Biochemist: The target is a DUF7204 domain-containing protein from an unclassified Moineauvirus: MIRREIIERDGRTMQYKVITYFDNMEDDVEIYDSKDEAINRVHHLRGVKYRNSRLYTVEMKEEAPSKPVEPYKVNLALTFHGGENQWHQFAKLLEDNFVNYEMR

The starting binder is a nanobody, numbered sequentially rather than by an antibody scheme: EVQLQESGGGLVQAGGSLRLSCAASGRTSSLYNVGWFRQAPGKEREFVAEIDLYDGDTYYADSVKGRFTISRDNAKNTVYLQMNSLKPEDTAVYYCAANEGEYSPYYYWGQGTQVTVSS

Predicted starting complex, target first:
């Protein structure tokens, strides 16, 4: 029985990077799923943690949202005209490329 | 360089209103943002509100959204914090602060003004 599995990919929501620079060099990157949390962090870094500094800067950048990738499913009716060894080679190709399958 | 002086603090009953002022003097043309921070006894200083002096954009901490309004005088040397619907949790020393760049930490600070909200 040839197994076909559905490849599921994580969906990604918009992410917000809080980037701290020291002397114009990247010092730290923090990632938030919430814009409000990122903004609160920026204000904390600028007004509390790094206040009075002339060497730190703190920037927020929005990452483009990534859409959840739905599993792509096709139903194929295939007649395989090779021997068992050739089937195993084909199945290995699918598995090496992370293609899930089920036989019916 | 730049001096900031807060005024307008005091004692107010819960539900009341108060307006803080931040007067800036010195090389005020270099300022980018003005913000308000506060520190309650036994707590870390926290962000309250910020105004961008060039485009007028404003930002608020979640705890004060809808109740506090930051604004500036047309002359650009005074920034206000209008505080409405005050709660005992708003009791703190309020600090005016300013920076000289869009991404810069706050470098200039006033001495603070006490706001006390009684129930």
């Amino acid at each position: 029985m040839i197994r076909r599995e559905i490849i599921e990919r994580d969906g990604r929501t918009m992410q917000y990077k809080v980037i701290t620079y020291f002397d114009n060099m990247e010092d730290d990157v923090e990632i938030y799923d919430s814009k409000d949390e990122a903004i609160n962090r920026v204000h904390h870094l600028r007004g509390v943690k790094y206040r009075n500094s002339r060497l730190y800067t703190v920037e927020m950048k929005e990452e483009a949202p990534s859409k959840p990738v739905e599993p792509y499913k096709v139903n194929l009716a295939l007649t395989f005209h090779g021997g068992e060894n050739q089937w195993h080679q084909f199945a290995k190709l699918l598995e090496d490329n992370f293609v899930n399958y089920e036989m019916r | 360089e730049v001096q900031l002086q807060e005024s307008g603090g005091g004692l107010v009953q819960a539900g009341g209103s108060l307006r803080l002022s931040c007067a800036a003097s010195g090389r005020t043309s270099s300022l980018y943002n003005v913000g308000w921070f506060r520190q309650a006894p036994g707590k870390e200083r926290e962000f309250v509100a910020e105004i961008d002096l060039y485009d007028g954009d404003t930002y608020y901490a979640d705890s004060v959204k809808g109740r506090f309004t930051i604004s500036r005088d047309n002359a650009k040397n005074t920034v206000y914090l209008q505080m409405n619907s005050l709660k005992p949790e708003d009791t703190a020393v309020y600090y005016c602060a300013a920076n000289e760049g869009e991404y810069s930490p706050y470098y200039y600070w006033g001495q603070g003004t006490q706001v006390t909200v009684s129930s």

Where does it sit?

Structural biologist: Every structure and outcome here is a computational prediction, and none comes from an assay. The nanobody's framework and CDR2 meet a helical stretch of the target around His43, Gly47 and Val48. CDR3 reaches from the target's Arg46 across its Asn52 to Arg54 loop and along its Tyr56 to Glu59 strand.

Biochemist: What does P105R do in CDR3?

Structural biologist: Pro105 rests against the target's Arg46, Tyr50 and Tyr56. With arginine, predicted binding is far weaker. The nanobody cannot be placed reliably, perhaps because a long, positive side chain fits poorly beside Arg46.

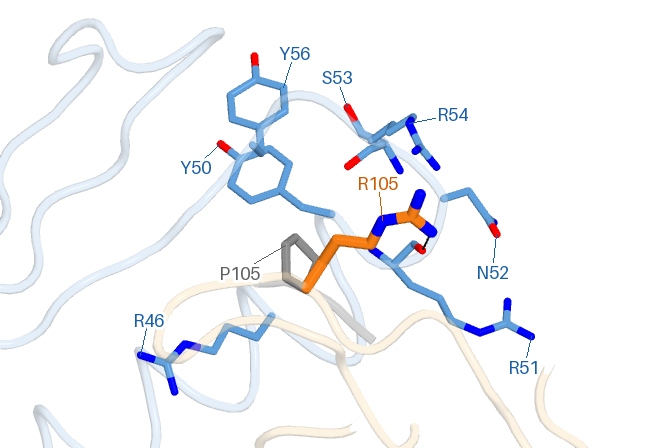
P105R, with the old side chain gray, the new one orange, and target residues including Arg46, Tyr50 and Tyr56 blue. Each close-up shows one of several predicted models, with close polar atoms joined by dashes; the text goes by what most predictions agree on, which may be fewer bonds.

Biochemist: And S104A, next door?

Structural biologist: Ser104 only grazes the target's Arg46, and predicted binding is unchanged. Alanine brushes Arg46 and Thr57, so the serine hydroxyl seems dispensable.

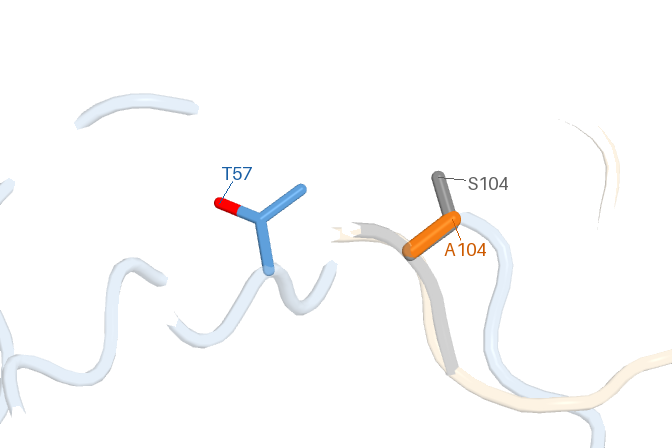
S104A beside target Thr57.

Biochemist: What about S104T?

Structural biologist: This adds a methyl group to the same lightly engaged serine. Predicted affinity stays about level. Threonine skims the target's Arg46, Tyr56 and Thr57, apparently too lightly to matter.

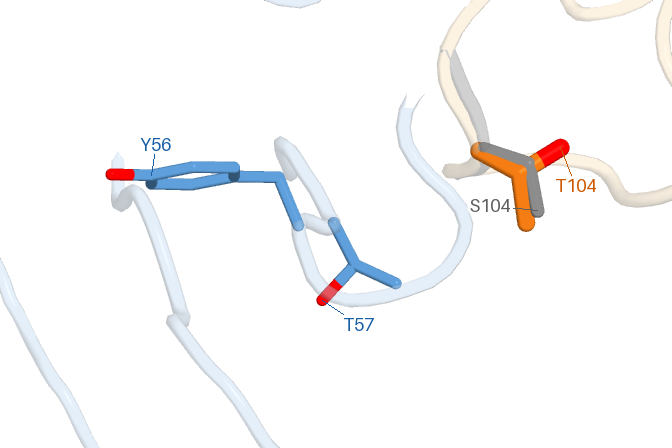
S104T with target Tyr56 and Thr57.

Biochemist: How does P105Y fare?

Structural biologist: Tyrosine replaces the proline lying against target Arg46, Tyr50 and Tyr56, and predicted binding is greatly reduced. No dependable pose emerges. Together with arginine, this suggests there is little room for a large side chain.

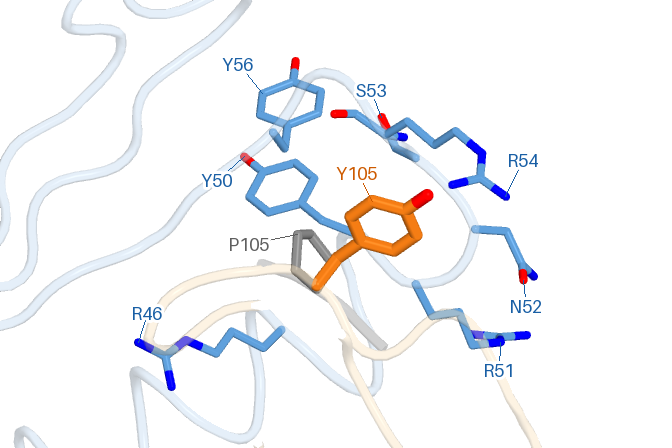
P105Y among target Arg46, Tyr50 and Tyr56.

Biochemist: Further along CDR3, what happens with Y107Q?

Structural biologist: Tyr107 lies against the target's Asn52 and Arg54. Predicted affinity is lower with glutamine. It keeps the Asn52 contact and hydrogen-bonds to the Ser53 backbone, but leaves Arg54. The binder also loses Glu100's salt bridge and Tyr108's hydrogen bond to Arg54, and Trp109's hydrogen bond to Asn52. The ring may help position this target loop.

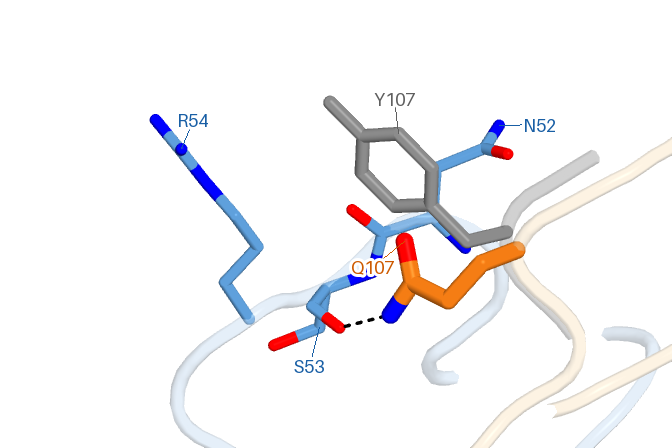
Y107Q beside target Asn52, Ser53 and Arg54.

Biochemist: And an acid there, Y107D?

Structural biologist: The ring on target Asn52 and Arg54 is again removed, and predicted binding is weaker. Aspartate contacts Arg54, forms a salt bridge with it and hydrogen-bonds to the Asn52 backbone. The same neighboring bonds disappear as with glutamine, however, so charge pairing seems a poor exchange for the ring.

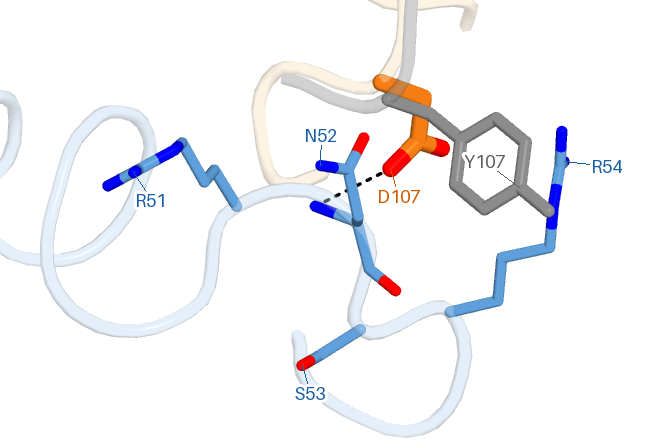
Y107D with target Arg51, Asn52, Ser53 and Arg54.

Biochemist: What does S104D give?

Structural biologist: Ser104 has just its glancing contact with target Arg46. The variant's predicted binding is essentially unchanged. Aspartate brushes Arg46 and Thr57, and the binder's Tyr108 loses its hydrogen bond to Arg54 at no evident net cost.

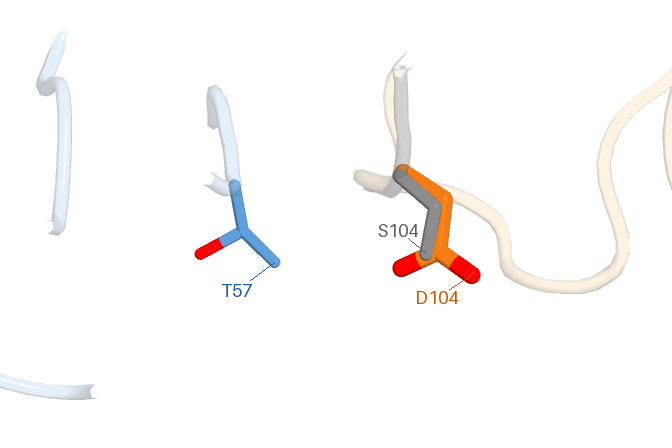
S104D near target Thr57.

Biochemist: What about P105S?

Structural biologist: Serine takes proline's place against the target's Arg46, Tyr50 and Tyr56. Predicted binding is stronger, and this becomes the working design. Serine retains those contacts, hydrogen-bonds to the backbones of Tyr50 and Tyr56, and pairs its own backbone with that of Tyr56. The likely reason is that it stays small while offering a hydroxyl and a backbone NH, both absent from proline.

Elsewhere in the binder, Tyr103 takes over from Glu102 in making a backbone hydrogen bond to Arg46, Tyr107 gains contact with Ser53, and Lys65 loses its salt bridge to target Asp36.

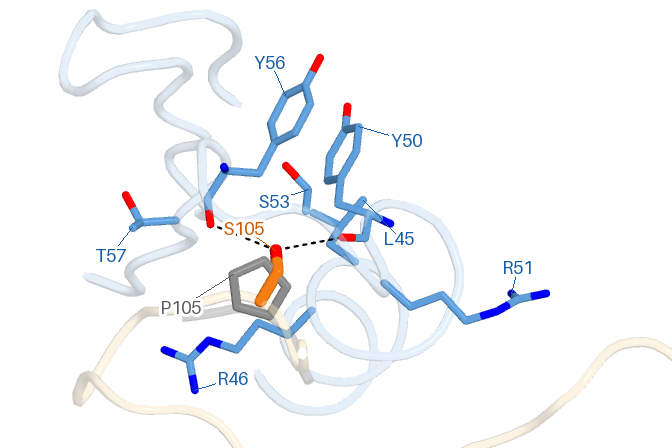
P105S among target Arg46, Tyr50 and Tyr56.

Biochemist: With Ser105 in place, what does Y103L do?

Structural biologist: Tyr103 in CDR3 makes backbone hydrogen bonds to the target's Arg46 and Val58 and leans on Glu59. Predicted affinity is about the same. Leucine preserves all of this, suggesting the ring is unnecessary in this setting. The working design keeps tyrosine.

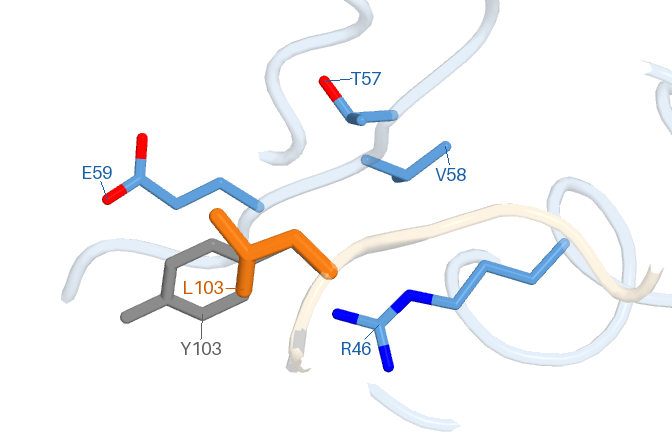
Y103L with target Arg46, Val58 and Glu59.

Biochemist: And Y107Q on this background?

Structural biologist: Tyr107 now covers target Asn52, Ser53 and Arg54. The substitution reduces predicted binding. Glutamine offers only a hydrogen bond to the Ser53 backbone, the binder's Glu100 and Tyr108 release Arg54, and Ser105 no longer nestles against Tyr56. Binder Glu50 gains packing with His43 and Lys65 regains Asp36, but these apparently cannot offset the losses.

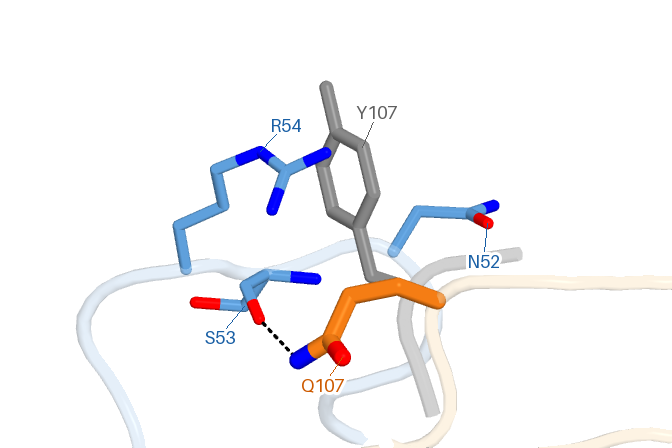
Y107Q next to target Asn52, Ser53 and Arg54.

Biochemist: How about Y107F?

Structural biologist: This removes only the hydroxyl from the ring covering target Asn52, Ser53 and Arg54. Predicted binding is unchanged, and tyrosine stays. Phenylalanine covers the same residues, which points to the ring as the useful part.

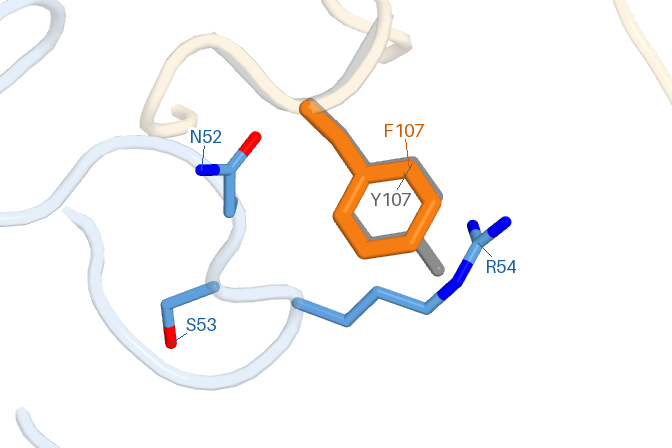
Y107F with target Asn52, Ser53 and Arg54.

Biochemist: What does S104D do alongside Ser105?

Structural biologist: Here Ser104 lightly touches the target's Arg46, Tyr56 and Thr57. Predicted affinity is higher, so Asp104 joins the working design. The contacts do not explain why. Aspartate touches the same residues just as lightly, while the binder loses Glu100's salt bridge to Arg54, Tyr103's bond to Arg46 and Ser105's packing against Tyr56. Negative charge may suit this arginine-rich site, but the substitution is neutral beside Pro105, so any such benefit depends on its neighbor.

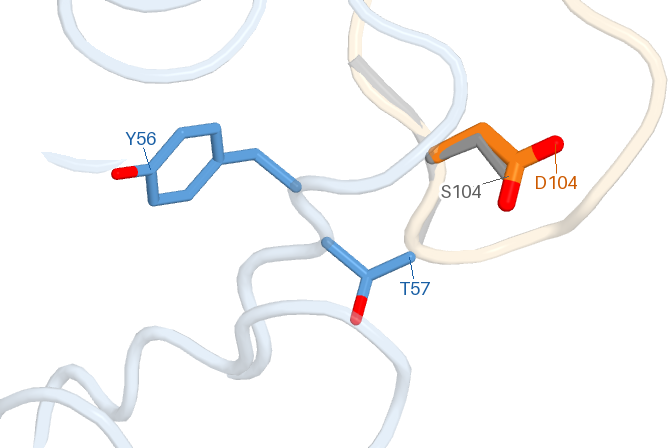
S104D near target Tyr56 and Thr57.

Biochemist: And Y103L, with both substitutions present?

Structural biologist: Tyr103 still pairs with the backbone of target Val58 and leans on Glu59. This time predicted binding is much weaker. The nanobody shifts, and leucine finds no lasting contact. Possibly the loop carrying Asp104 relies more on tyrosine to stay aligned with the target strand.

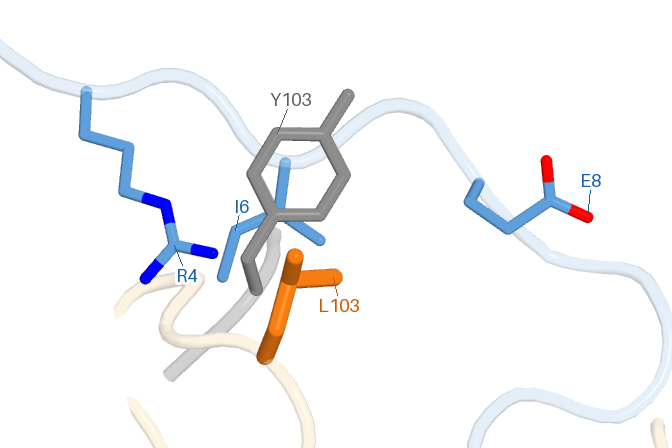
Y103L, with the old binder laid onto the new pose, near target Arg4, Ile6 and Glu8.

Biochemist: What happens with D104V?

Structural biologist: Asp104 sits at the fringe of target Arg46, Tyr56 and Thr57. Valine makes predicted affinity far lower. Yet it presses against Arg54 and Thr57, and the binder recovers Glu100's salt bridge and Tyr103's bond to Arg46. These added contacts do not account for the result; losing the charge or constraining the loop with a branched, nonpolar residue might.

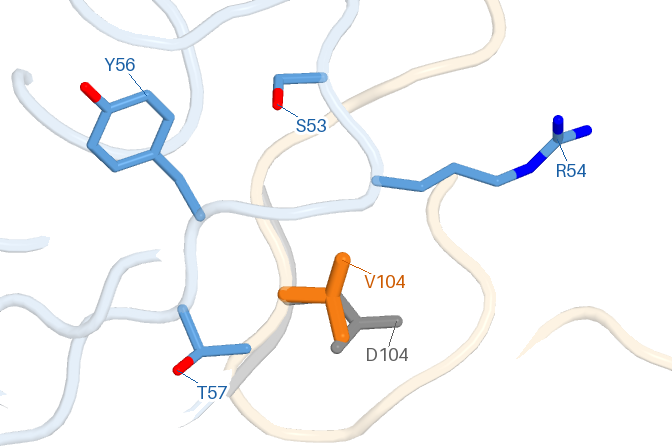
D104V with target Ser53, Arg54, Tyr56 and Thr57.

Biochemist: Over in CDR1, what about N33Y?

Structural biologist: Asn33 has no consistent contact with the target. Predicted binding is about the same, so the substitution is not carried forward. Tyrosine just reaches target Arg46, and binder Glu102 regains its backbone hydrogen bond to that residue, seemingly to little effect.

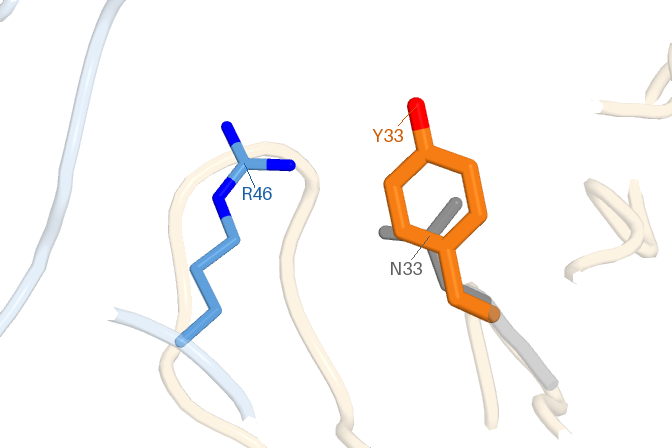
N33Y near target Arg46.

Biochemist: Back in CDR3, how does Y107S fare?

Structural biologist: Tyr107 spans the target's Asn52, Ser53 and Arg54, and with serine predicted binding is reduced. The short side chain merely grazes Asn52 and Ser53, probably leaving too much of the loop uncovered. Binder Tyr108 loses its bond to Arg54, although Ser105 gains one to the Tyr50 backbone.

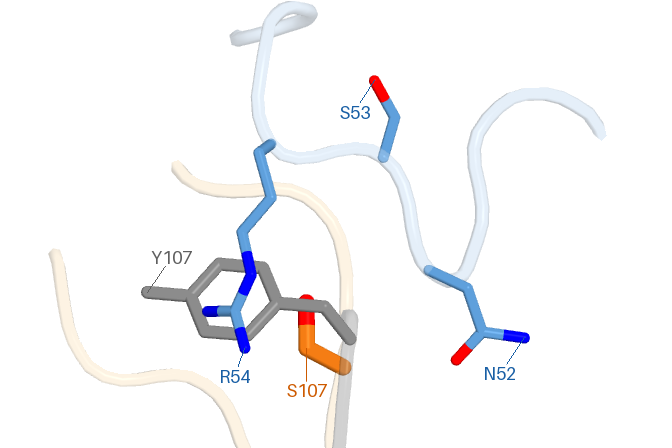
Y107S beside target Asn52, Ser53 and Arg54.

Biochemist: And Y107E?

Structural biologist: Glutamate replaces the ring over that same target loop. Predicted binding is far weaker. The pose moves, glutamate lies against target Arg54 in a salt bridge, and binder Tyr108 loses its hydrogen bond there. As with aspartate, charge appears unable to replace a broad aromatic surface.

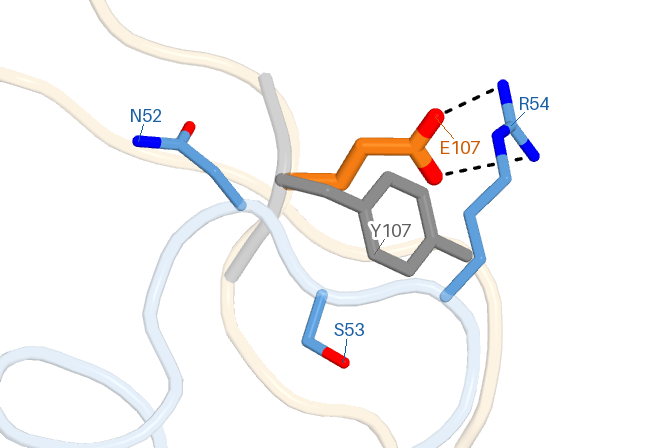
Y107E with target Asn52, Ser53 and Arg54.

Biochemist: What does Y107P do?

Structural biologist: It also removes the tyrosine resting on target Asn52, Ser53 and Arg54, and predicted affinity is much lower. The pose is too uncertain to read contacts from. Besides lacking the aromatic ring, proline may distort the backbone beside binder Tyr106, which normally hydrogen-bonds to the target.

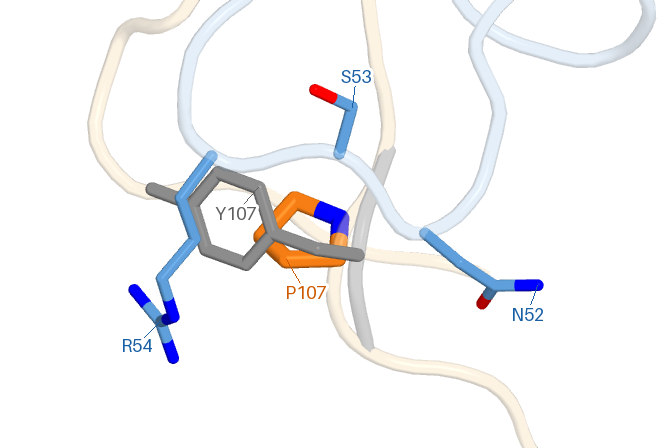
Y107P laid onto the earlier design's pose, with target Asn52, Ser53 and Arg54.

Biochemist: Which design is best overall?

Structural biologist: The one carrying P105S and S104D. Its predicted binding is far stronger than the starting nanobody's, with moderate confidence in the modelled interface. Its sequence is: EVQLQESGGGLVQAGGSLRLSCAASGRTSSLYNVGWFRQAPGKEREFVAEIDLYDGDTYYADSVKGRFTISRDNAKNTVYLQMNSLKPEDTAVYYCAANEGEYDSYYYWGQGTQVTVSS

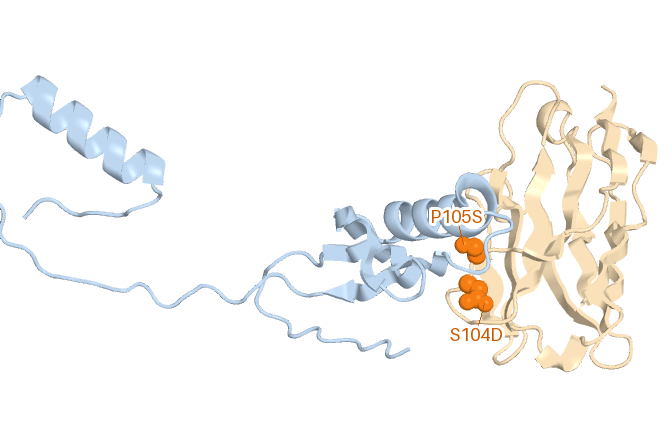
The whole final complex, with the target pale blue, the binder pale orange, and the S104D and P105S side chains as orange spheres.

Biochemist: So what does this target want from a binder?

Structural biologist: The predictions favor a CDR3 that pairs backbone to backbone with the target: binder Tyr103 with Val58, Ser105 with Tyr56, and Tyr106 with Arg46 and Asn52. They favor a small hydrogen-bonding serine at 105, aspartate beside it at 104, and an aromatic ring, tyrosine or phenylalanine, at 107.

Around these, binder Phe37, Glu44, Phe47, Glu50 and Tyr59 meet the target helix, while Tyr108 and Trp109 hydrogen-bond to its loop. No variant probes those positions or Tyr106, so their side-chain preferences remain open.

The predictions disfavor bulky residues at 105, valine in place of Asp104, and trading the ring at 107 for a polar residue or proline, even when a salt bridge results. They also favor keeping Tyr103 once Asp104 is present, since a substitution tolerated in one version of this loop can be costly in another.